Client: Which surface of the target does my nanobody cover? The target is a putative quinol monooxygenase from Bacillaceae.

Target sequence: MGPVIITAVLKAKQGNEQKLYEELIKVASASQQEEGCTQYRLHQSIEDGGLFVLYESYRDEESLQLHIDSPHYKGYRETIQHLIETREVHKLGQII

Starting nanobody: QVQLQESGGGLVQPGGSLRLSCAASGFTFSSAFMSWVRQAPGEGREWVSSIDIPRDKAYYADSVKGRFTIARDNVKNTLYLLMDSLKSDDTAVYYCARYDPSTGRNSWGQGTQVTVSS

The two are predicted to dock like this:
Amino acid sequence: MGPVIITAVLKAKQGNEQKLYEELIKVASASQQEEGCTQYRLHQSIEDGGLFVLYESYRDEESLQLHIDSPHYKGYRETIQHLIETREVHKLGQII
Amino acid sequence: QVQLQESGGGLVQPGGSLRLSCAASGFTFSSAFMSWVRQAPGEGREWVSSIDIPRDKAYYADSVKGRFTIARDNVKNTLYLLMDSLKSDDTAVYYCARYDPSTGRNSWGQGTQVTVSS
């Protein structure tokens, strides 16, 4: 039973890049405080300033569920819905 | 070795003010991303505020925005939390945290108790 990995790719609507960045900083900061969140990394594309990638690691499925149920996650999801053009999320098991 | 030492907690009445300090060592303070986090008895940790020190950008949880101010002193390598208009809901142990981008994890201090009681 390895950690549960989340990779999320978010593309901001044109003009919303800075606002999406600020919301991602806030949710990342809050998520890093979760006992079951073992890594939380926010990335911005070098080539496209409106493209962001989150890499997240959770100890187990229960820890991921606690993250999904958290007030900071729910608030983040509600706020970003009108800021983003696309959102692609992958739940992954670590192989190596 | 990252070391974080919080101080400045205490007992205060509702509406009162406190200033928390976090003395930091073992990393380049002026390049750090640092946070205040609190934990009330029997509850999970709650993010309070963060500062991107090199960019001088501060972020706040909605529950404290307008009442709390995060600040730092790059000469003394000290992080501050200025807390105004304190409420009973602010009662918690307050921790200083430093984010390590190489591991994706925080280093933590020992915490300082803040009690807001009428």
């Amino acid at each position: 039973m390895g950690p549960v990995i989340i990779t999320a790719v978010l593309k901001a609507k044109q003009g919303n890049e800075q606002k999406l960045y600020e919301e991602l900083i806030k949710v990342a900061s809050a998520s890093q405080q979760e006992e079951g969140c073992t890594q939380y990394r926010l990335h911005q594309s070098i080539e496209d300033g409106g493209l962001f990638v989150l890499y997240e690691s959770y100890r187990d499925e229960e820890s991921l569920q606690l993250h999904i149920d958290s007030p900071h996650y729910k608030g983040y999801r509600e706020t970003i819905q009108h800021l983003i053009e696309t959102r692609e999320v992958h739940k992954l098991g670590q192989i190596i | 070795q990252v070391q974080l030492q919080e101080s400045g907690g205490g007992l205060v009445q509702p509406g009162g003010s406190l200033r928390l300090s976090c003395a930091a060592s073992g990393f380049t303070f002026s390049s750090a991303f640092m946070s205040w986090v609190r934990q009330a008895p029997g509850e999970g940790r709650e993010w309070v505020s963060s500062i991107d020190i090199p960019r001088d950008k501060a972020y706040y949880a909605d529950s404290v925005k307008g009442r709390f101010t995060i600040a730092r002193d790059n000469v003394k390598n000290t992080l501050y939390l200025l807390m105004d208009s304190l409420k009973s809901d602010d009662t918690a142990v307050y921790y200083c945290a430093r984010y390590d981008p190489s591991t994706g994890r925080n280093s933590w201090g020992q915490g300082t108790q803040v009690t807001v009681s009428s």

Consultant: It covers a helix bearing target Glu22, Ile25, Lys26, Ser29, Gln32 and Gln33, and a neighboring strand with Tyr40 and Arg41. Every structure and outcome here reflects a computed view of the interface rather than a laboratory measurement. Numbering is sequential along each chain, with no antibody scheme. Each design mutates the parent sequence, meaning the best binder so far, and is compared with it.

Client: Does p.Gly104Gln, in CDR3, make the binder stick better?

Consultant: No, predicted binding is worse. The glycine lies lightly against the target strand from Thr38 to Arg41, whereas the glutamine design finds no reliable placement. There may be little room for a side chain.

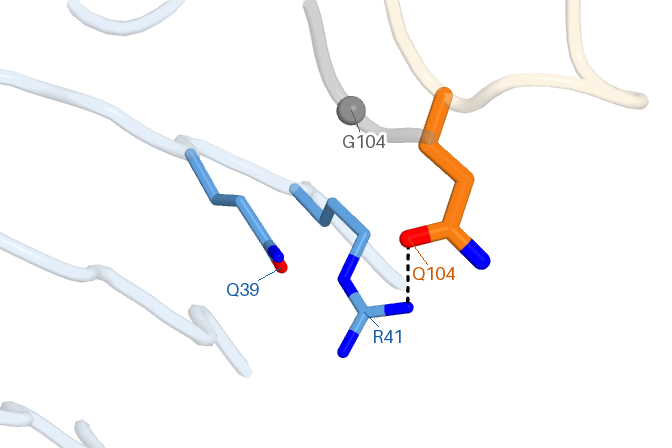
The p.Gly104Gln site, with the old residue in gray, the new one in orange and target Gln39 and Arg41 in blue. Here and below, any dashes link polar atoms that lie close in one sampled model; a bond that most other predictions lack is treated as absent in the text.

Client: Would p.Phe33Tyr, in CDR1, make the binder better?

Consultant: Probably not; it is predicted to be far worse. The phenylalanine rests on target Ile25, and adding a hydroxyl leaves the binding position uncertain. That hydrophobic contact may not accommodate a polar group.

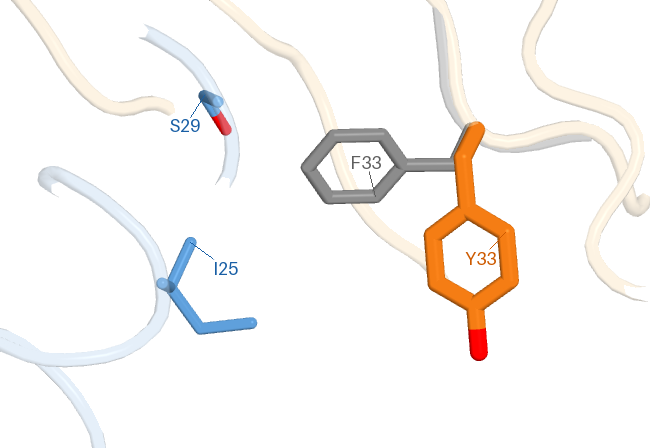
The p.Phe33Tyr design laid onto the parent's pose, with target Ile25 and Ser29.

Client: Would p.Lys57Arg/p.Ser102Glu compromise the hold on the target?

Consultant: Unlikely; the hold is predicted to tighten, and this becomes the parent sequence. In CDR2, arginine keeps lysine's salt bridge to target Glu22. In CDR3, glutamate keeps serine's backbone hydrogen bond to target Arg41. These unchanged contacts don't explain the gain, and neither mutation can take the credit alone.

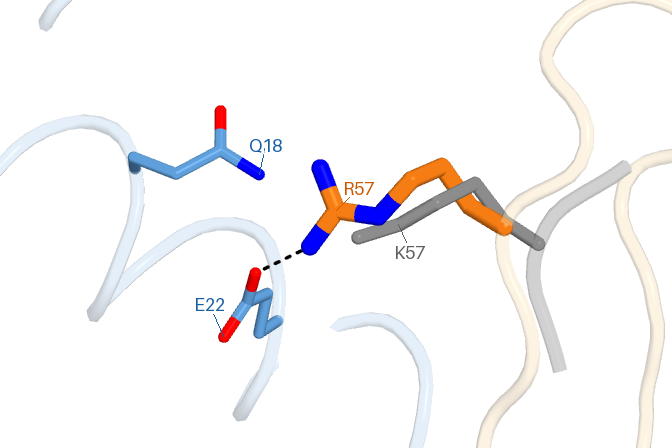
The p.Lys57Arg mutation with target Gln18 and Glu22.

Client: Does p.Phe33Leu make the association less stable?

Consultant: Yes, far less stable in the prediction. Leucine is still hydrophobic, yet the binder no longer docks convincingly. Given the tyrosine result, target Ile25 seems to suit a flat ring with nothing added.

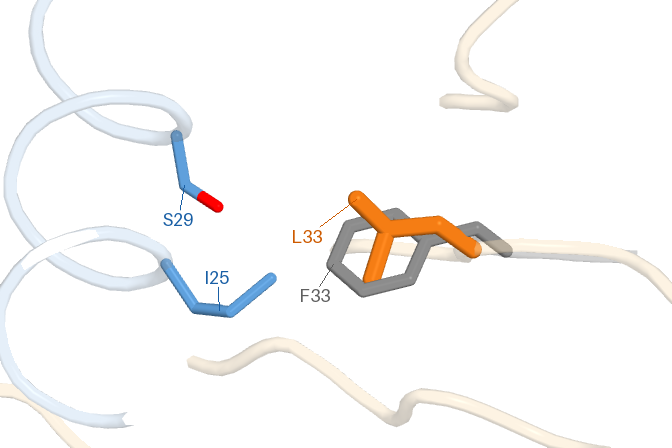
The p.Phe33Leu mutation with target Ile25 and Ser29.

Client: Does p.Thr103Val, in CDR3, help the binder stick?

Consultant: Yes, predicted binding improves, so valine joins the parent sequence. Threonine's backbone hydrogen-bonds to target Arg41, while valine, with a methyl replacing the hydroxyl, only grazes target Gln39 and Arg41. The contacts leave this gain unexplained.

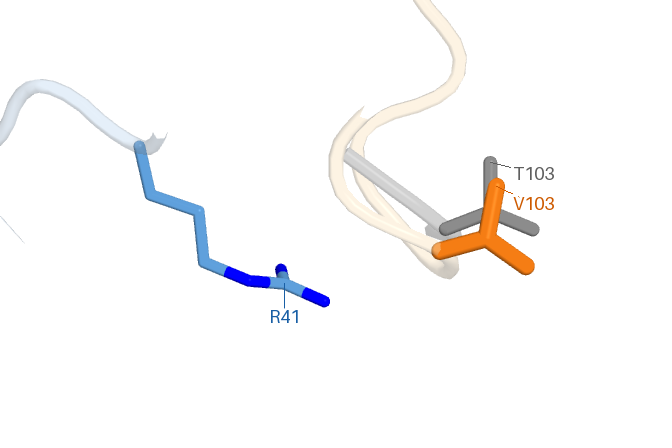
The p.Thr103Val mutation beside target Arg41.

Client: Would p.Asn106Tyr, also in CDR3, be an improvement?

Consultant: Probably not; the prediction is much worse. In the current parent, the asparagine just brushes target Gln32 and Gln33. With tyrosine no dependable complex emerges, perhaps because the ring crowds the helix.

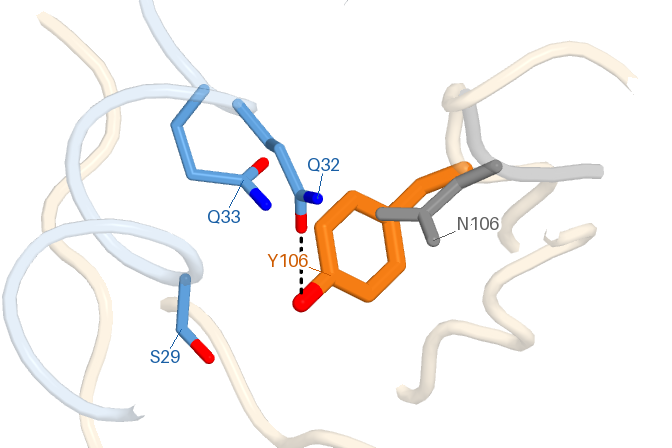
The p.Asn106Tyr mutation with target Ser29, Gln32 and Gln33.

Client: Is p.Gly104Trp likely to compromise the hold?

Consultant: Yes, severely, according to the prediction. Binder Gly104 now forms a backbone-to-backbone hydrogen bond with target Tyr40. Tryptophan leaves the binder without a settled position, plausibly because its bulk keeps the backbones apart.

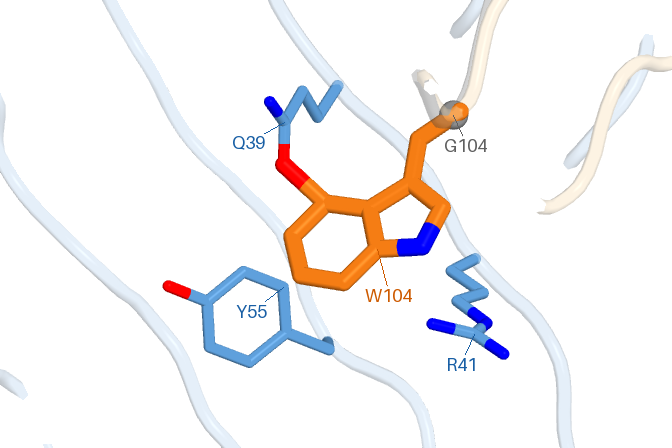
The p.Gly104Trp mutation with target Gln39, Arg41 and Tyr55.

Client: Does p.Tyr99His, in CDR3, destabilize the association?

Consultant: Yes, modelled stability falls sharply. Tyrosine lies against target Gln32 and hydrogen-bonds to the backbone of target Tyr40. Histidine offers only a hydrogen bond to that Gln32, and binder Trp47 loses contact with target Gln33. The shorter ring probably cannot bridge helix and strand.

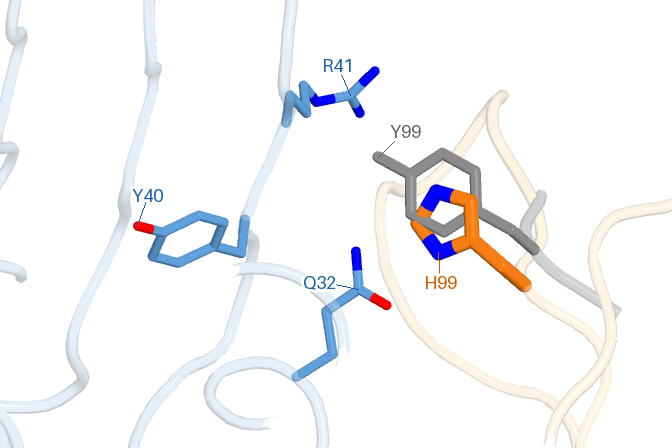
The p.Tyr99His mutation with target Gln32, Tyr40 and Arg41.

Client: Does the binder stick better with p.Pro101Ser?

Consultant: No, predicted binding is far worse. This CDR3 proline hydrogen-bonds through its backbone to target Arg41, and the serine design cannot be placed reliably. Proline's rigidity may keep the loop in shape.

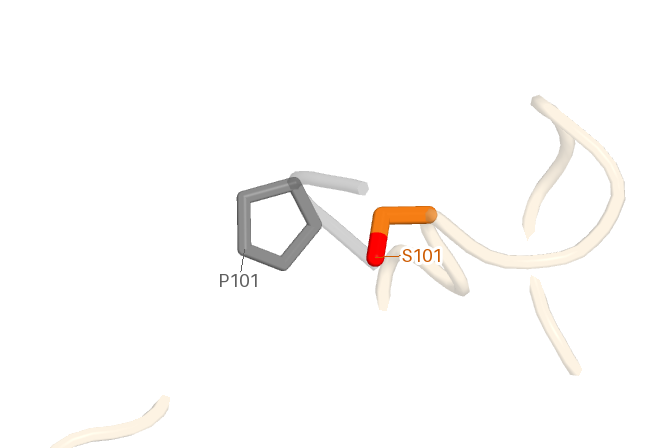
The p.Pro101Ser design laid onto the parent's pose, with no target residue near enough to draw.

Client: Would p.Gly104Ile make a better binder?

Consultant: Probably not; it looks far worse in the prediction. The binder shifts, and instead of bonding to target Tyr40, isoleucine meets target Glu17 and Gly49 and makes a backbone hydrogen bond to Gln44. Binder Trp47, Asp52 and Tyr99 lose their respective contacts with target Gln33, Tyr21 and Tyr40.

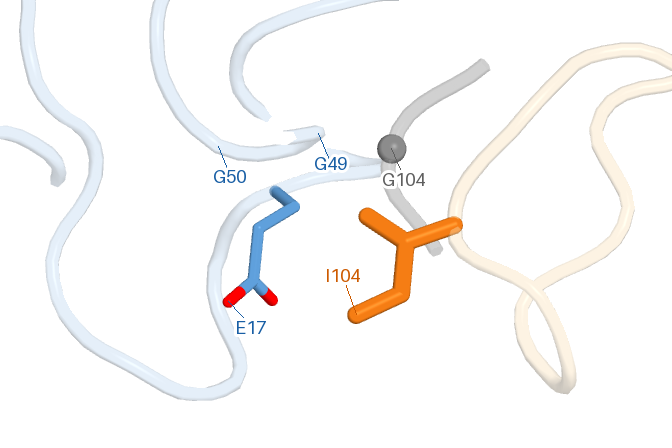
The p.Gly104Ile mutation with target Glu17, Gly49 and Gly50, the old binder laid onto the new pose.

Client: Would p.Gly104Asp loosen the hold?

Consultant: Yes, a large loss is expected. Target Arg41 is nearby to complement an acid, yet glycine's backbone bond to target Tyr40 gives way to an uncertain docking. Fit seems to matter more than charge here.

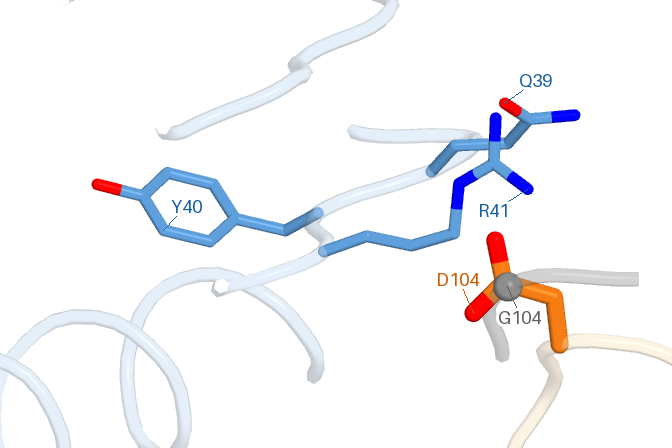
The p.Gly104Asp mutation with target Gln39, Tyr40 and Arg41.

Client: Is the association less stable with p.Gly104Arg?

Consultant: Yes, it is predicted to be less stable. The binder sits differently, exchanging the bond to target Tyr40 for salt bridges to target Glu17 and Asp48, a backbone hydrogen bond to Gln44 and contact with Gly49. Arginine also approaches the like-charged target Lys11. New salt bridges apparently don't make up for leaving the original arrangement.

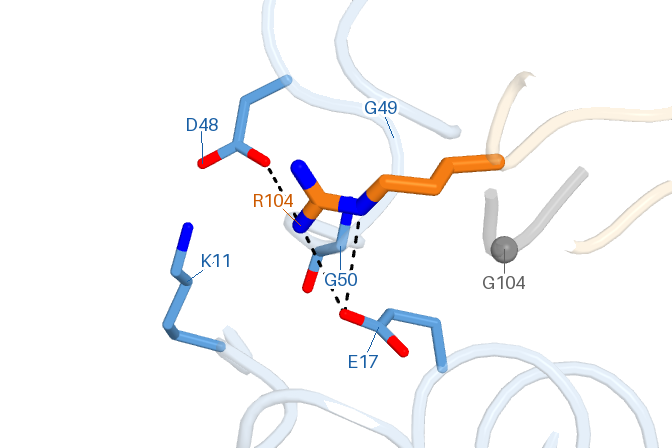
The p.Gly104Arg mutation with target Lys11, Glu17, Asp48 and Gly49, the old binder laid onto the new pose.

Client: Does p.Asn106Ser make the binder stick better?

Consultant: Yes, computed binding improves, and the parent sequence takes the serine. Asparagine's glancing contacts become a hydrogen bond to target Gln32, although binder Trp47 stops touching target Gln33. A small polar side chain seems to fit beside the helix.

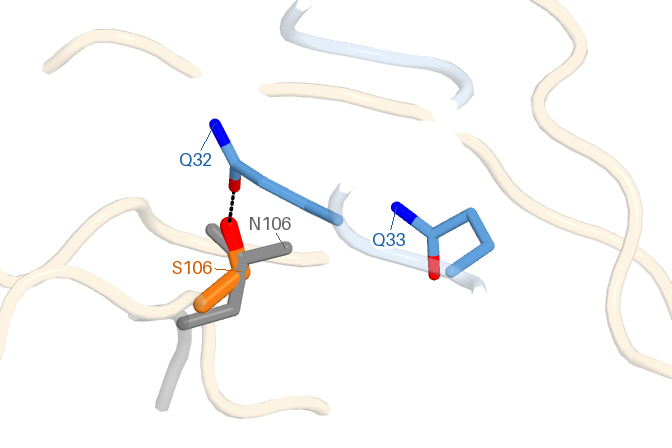
The p.Asn106Ser mutation with target Gln32 and Gln33.

Client: Would p.Ser106Phe improve on that?

Consultant: Probably not; it is predicted to be much worse. Phenylalanine cannot make serine's hydrogen bond to target Gln32, and no trustworthy placement remains. As with tyrosine, the ring is probably too large.

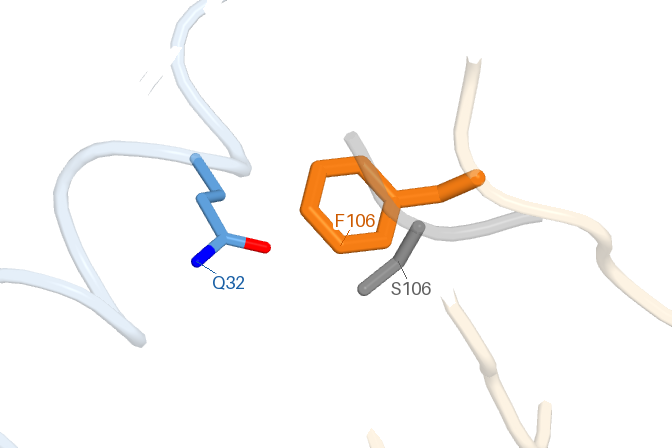
The p.Ser106Phe design laid onto the parent's pose, with target Gln32.

Client: Would p.Tyr59Trp, in CDR2, compromise the hold?

Consultant: Yes, the predicted hold is far weaker. Tyrosine lies across target Glu22, Ile25 and Lys26, while the tryptophan design has no clear binding position. Its wider ring may not fit this stretch of helix.

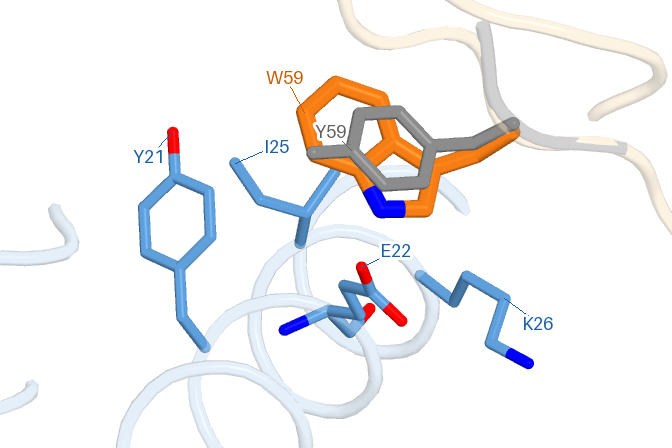
The p.Tyr59Trp design laid onto the parent's pose, with target Tyr21, Glu22, Ile25 and Lys26.

Client: Does p.Val103Tyr make the association less stable?

Consultant: No, predicted stability is about the same, and valine stays. Both residues only skim target Thr38, Gln39 and Arg41, suggesting that the side chain has space around it. Binder Arg105 loses its contacts with target Cys37 and Thr38, at no evident net cost.

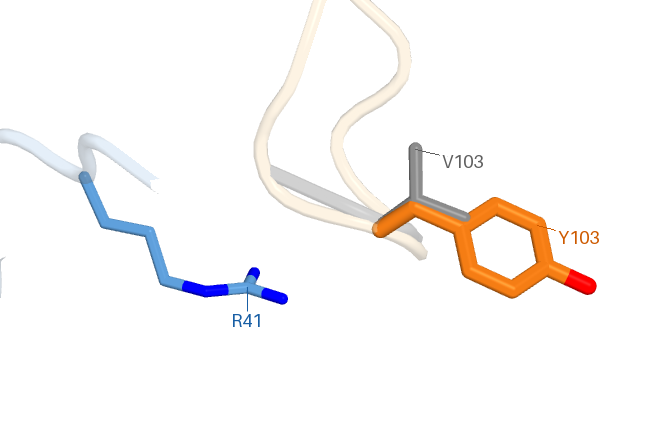
The p.Val103Tyr mutation beside target Arg41.

Client: Does p.Pro101Ser/p.Gly104Asn help the binder stick?

Consultant: No, modelled binding is far worse. The binder shifts: serine loses proline's backbone bond to target Arg41, and asparagine leans on that arginine instead of bonding to target Tyr40. Binder Ser50, Glu102 and Arg105 also lose their respective contacts with target Ser29, Arg41 and Thr38. The serine is already damaging alone, so asparagine's share is unclear.

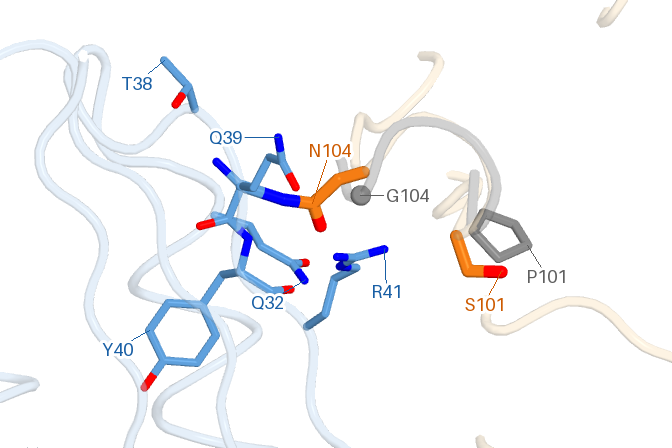
The p.Pro101Ser/p.Gly104Asn mutations with target Gln32 and Thr38 through Arg41.

Client: Would p.Ser50Tyr, in CDR2, make the binder better?

Consultant: Probably not; the prediction is far worse. The serine hydrogen-bonds to target Ser29, and with tyrosine the docking becomes unreliable. Two serines meeting suggests a gap too narrow for a ring.

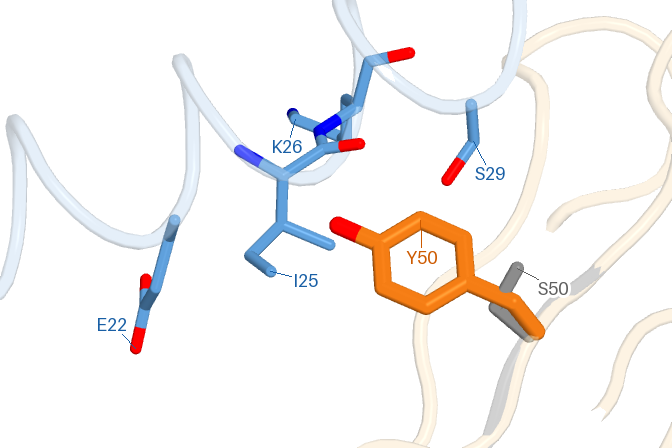
The p.Ser50Tyr design laid onto the parent's pose, with target Glu22, Ile25, Lys26 and Ser29.

Client: Would p.Arg105Asn, in CDR3, compromise the hold?

Consultant: Unlikely; the hold is expected to tighten, and the mutation is kept. Arginine hydrogen-bonds to the backbone of target Cys37 and rests on Thr38, whereas asparagine bonds to the backbone of target Thr38. The shorter amide may suit the strand better, although binder Ser50, Asp52 and Tyr59 lose their respective contacts with target Ser29, Tyr21 and Lys26.

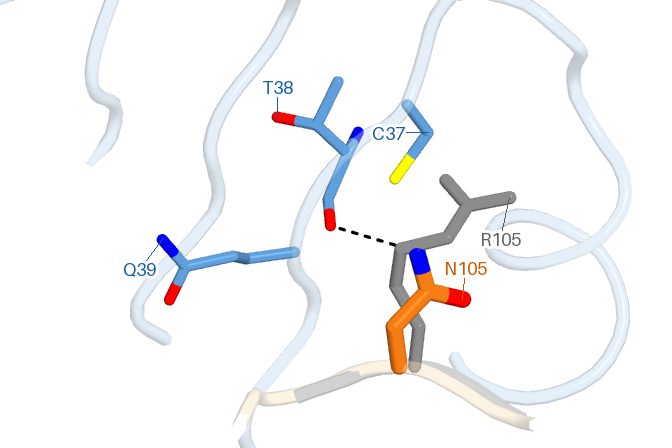
The p.Arg105Asn mutation with target Cys37, Thr38 and Gln39.

Client: Which design is best overall?

Consultant: The one carrying p.Lys57Arg/p.Ser102Glu/p.Thr103Val/p.Arg105Asn/p.Asn106Ser. It is predicted to be far better than the start, with a confidently modelled interface.

Final sequence: QVQLQESGGGLVQPGGSLRLSCAASGFTFSSAFMSWVRQAPGEGREWVSSIDIPRDRAYYADSVKGRFTIARDNVKNTLYLLMDSLKSDDTAVYYCARYDPEVGNSSWGQGTQVTVSS

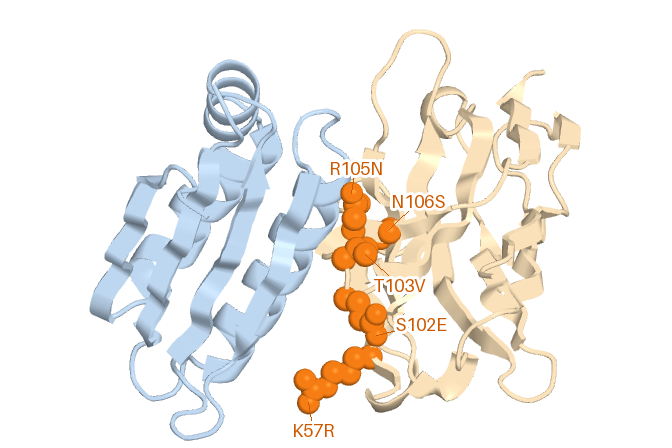
The final complex, with the target pale blue, the binder pale orange and side chains that differ from the start as orange spheres.

Client: So what does this target want from a binder?

Consultant: Against the helix, the predictions favor closely fitting aromatic and hydrophobic side chains: binder Phe33 on target Ile25, and binder Tyr59 on target Glu22 and Ile25. From the binder's framework, Trp47 covers target Lys26 and Ser29, and Val37 meets target Gln33, though neither is varied here. Binder Tyr99 links the helix to the strand.

Along the strand, they favor hydrogen bonds involving backbone. Binder Pro101, Glu102 and Val103 all offer theirs to target Arg41 in the final complex, binder Gly104 pairs with target Tyr40, and binder Asn105 reaches the backbone of target Thr38. Short polar residues suit binder positions 105 and 106, while 103 tolerates a ring.

They argue against replacing binder Gly104 or Pro101, putting aromatic rings at 50 or 106, and even the seemingly conservative swaps tried at Phe33, Tyr59 and Tyr99.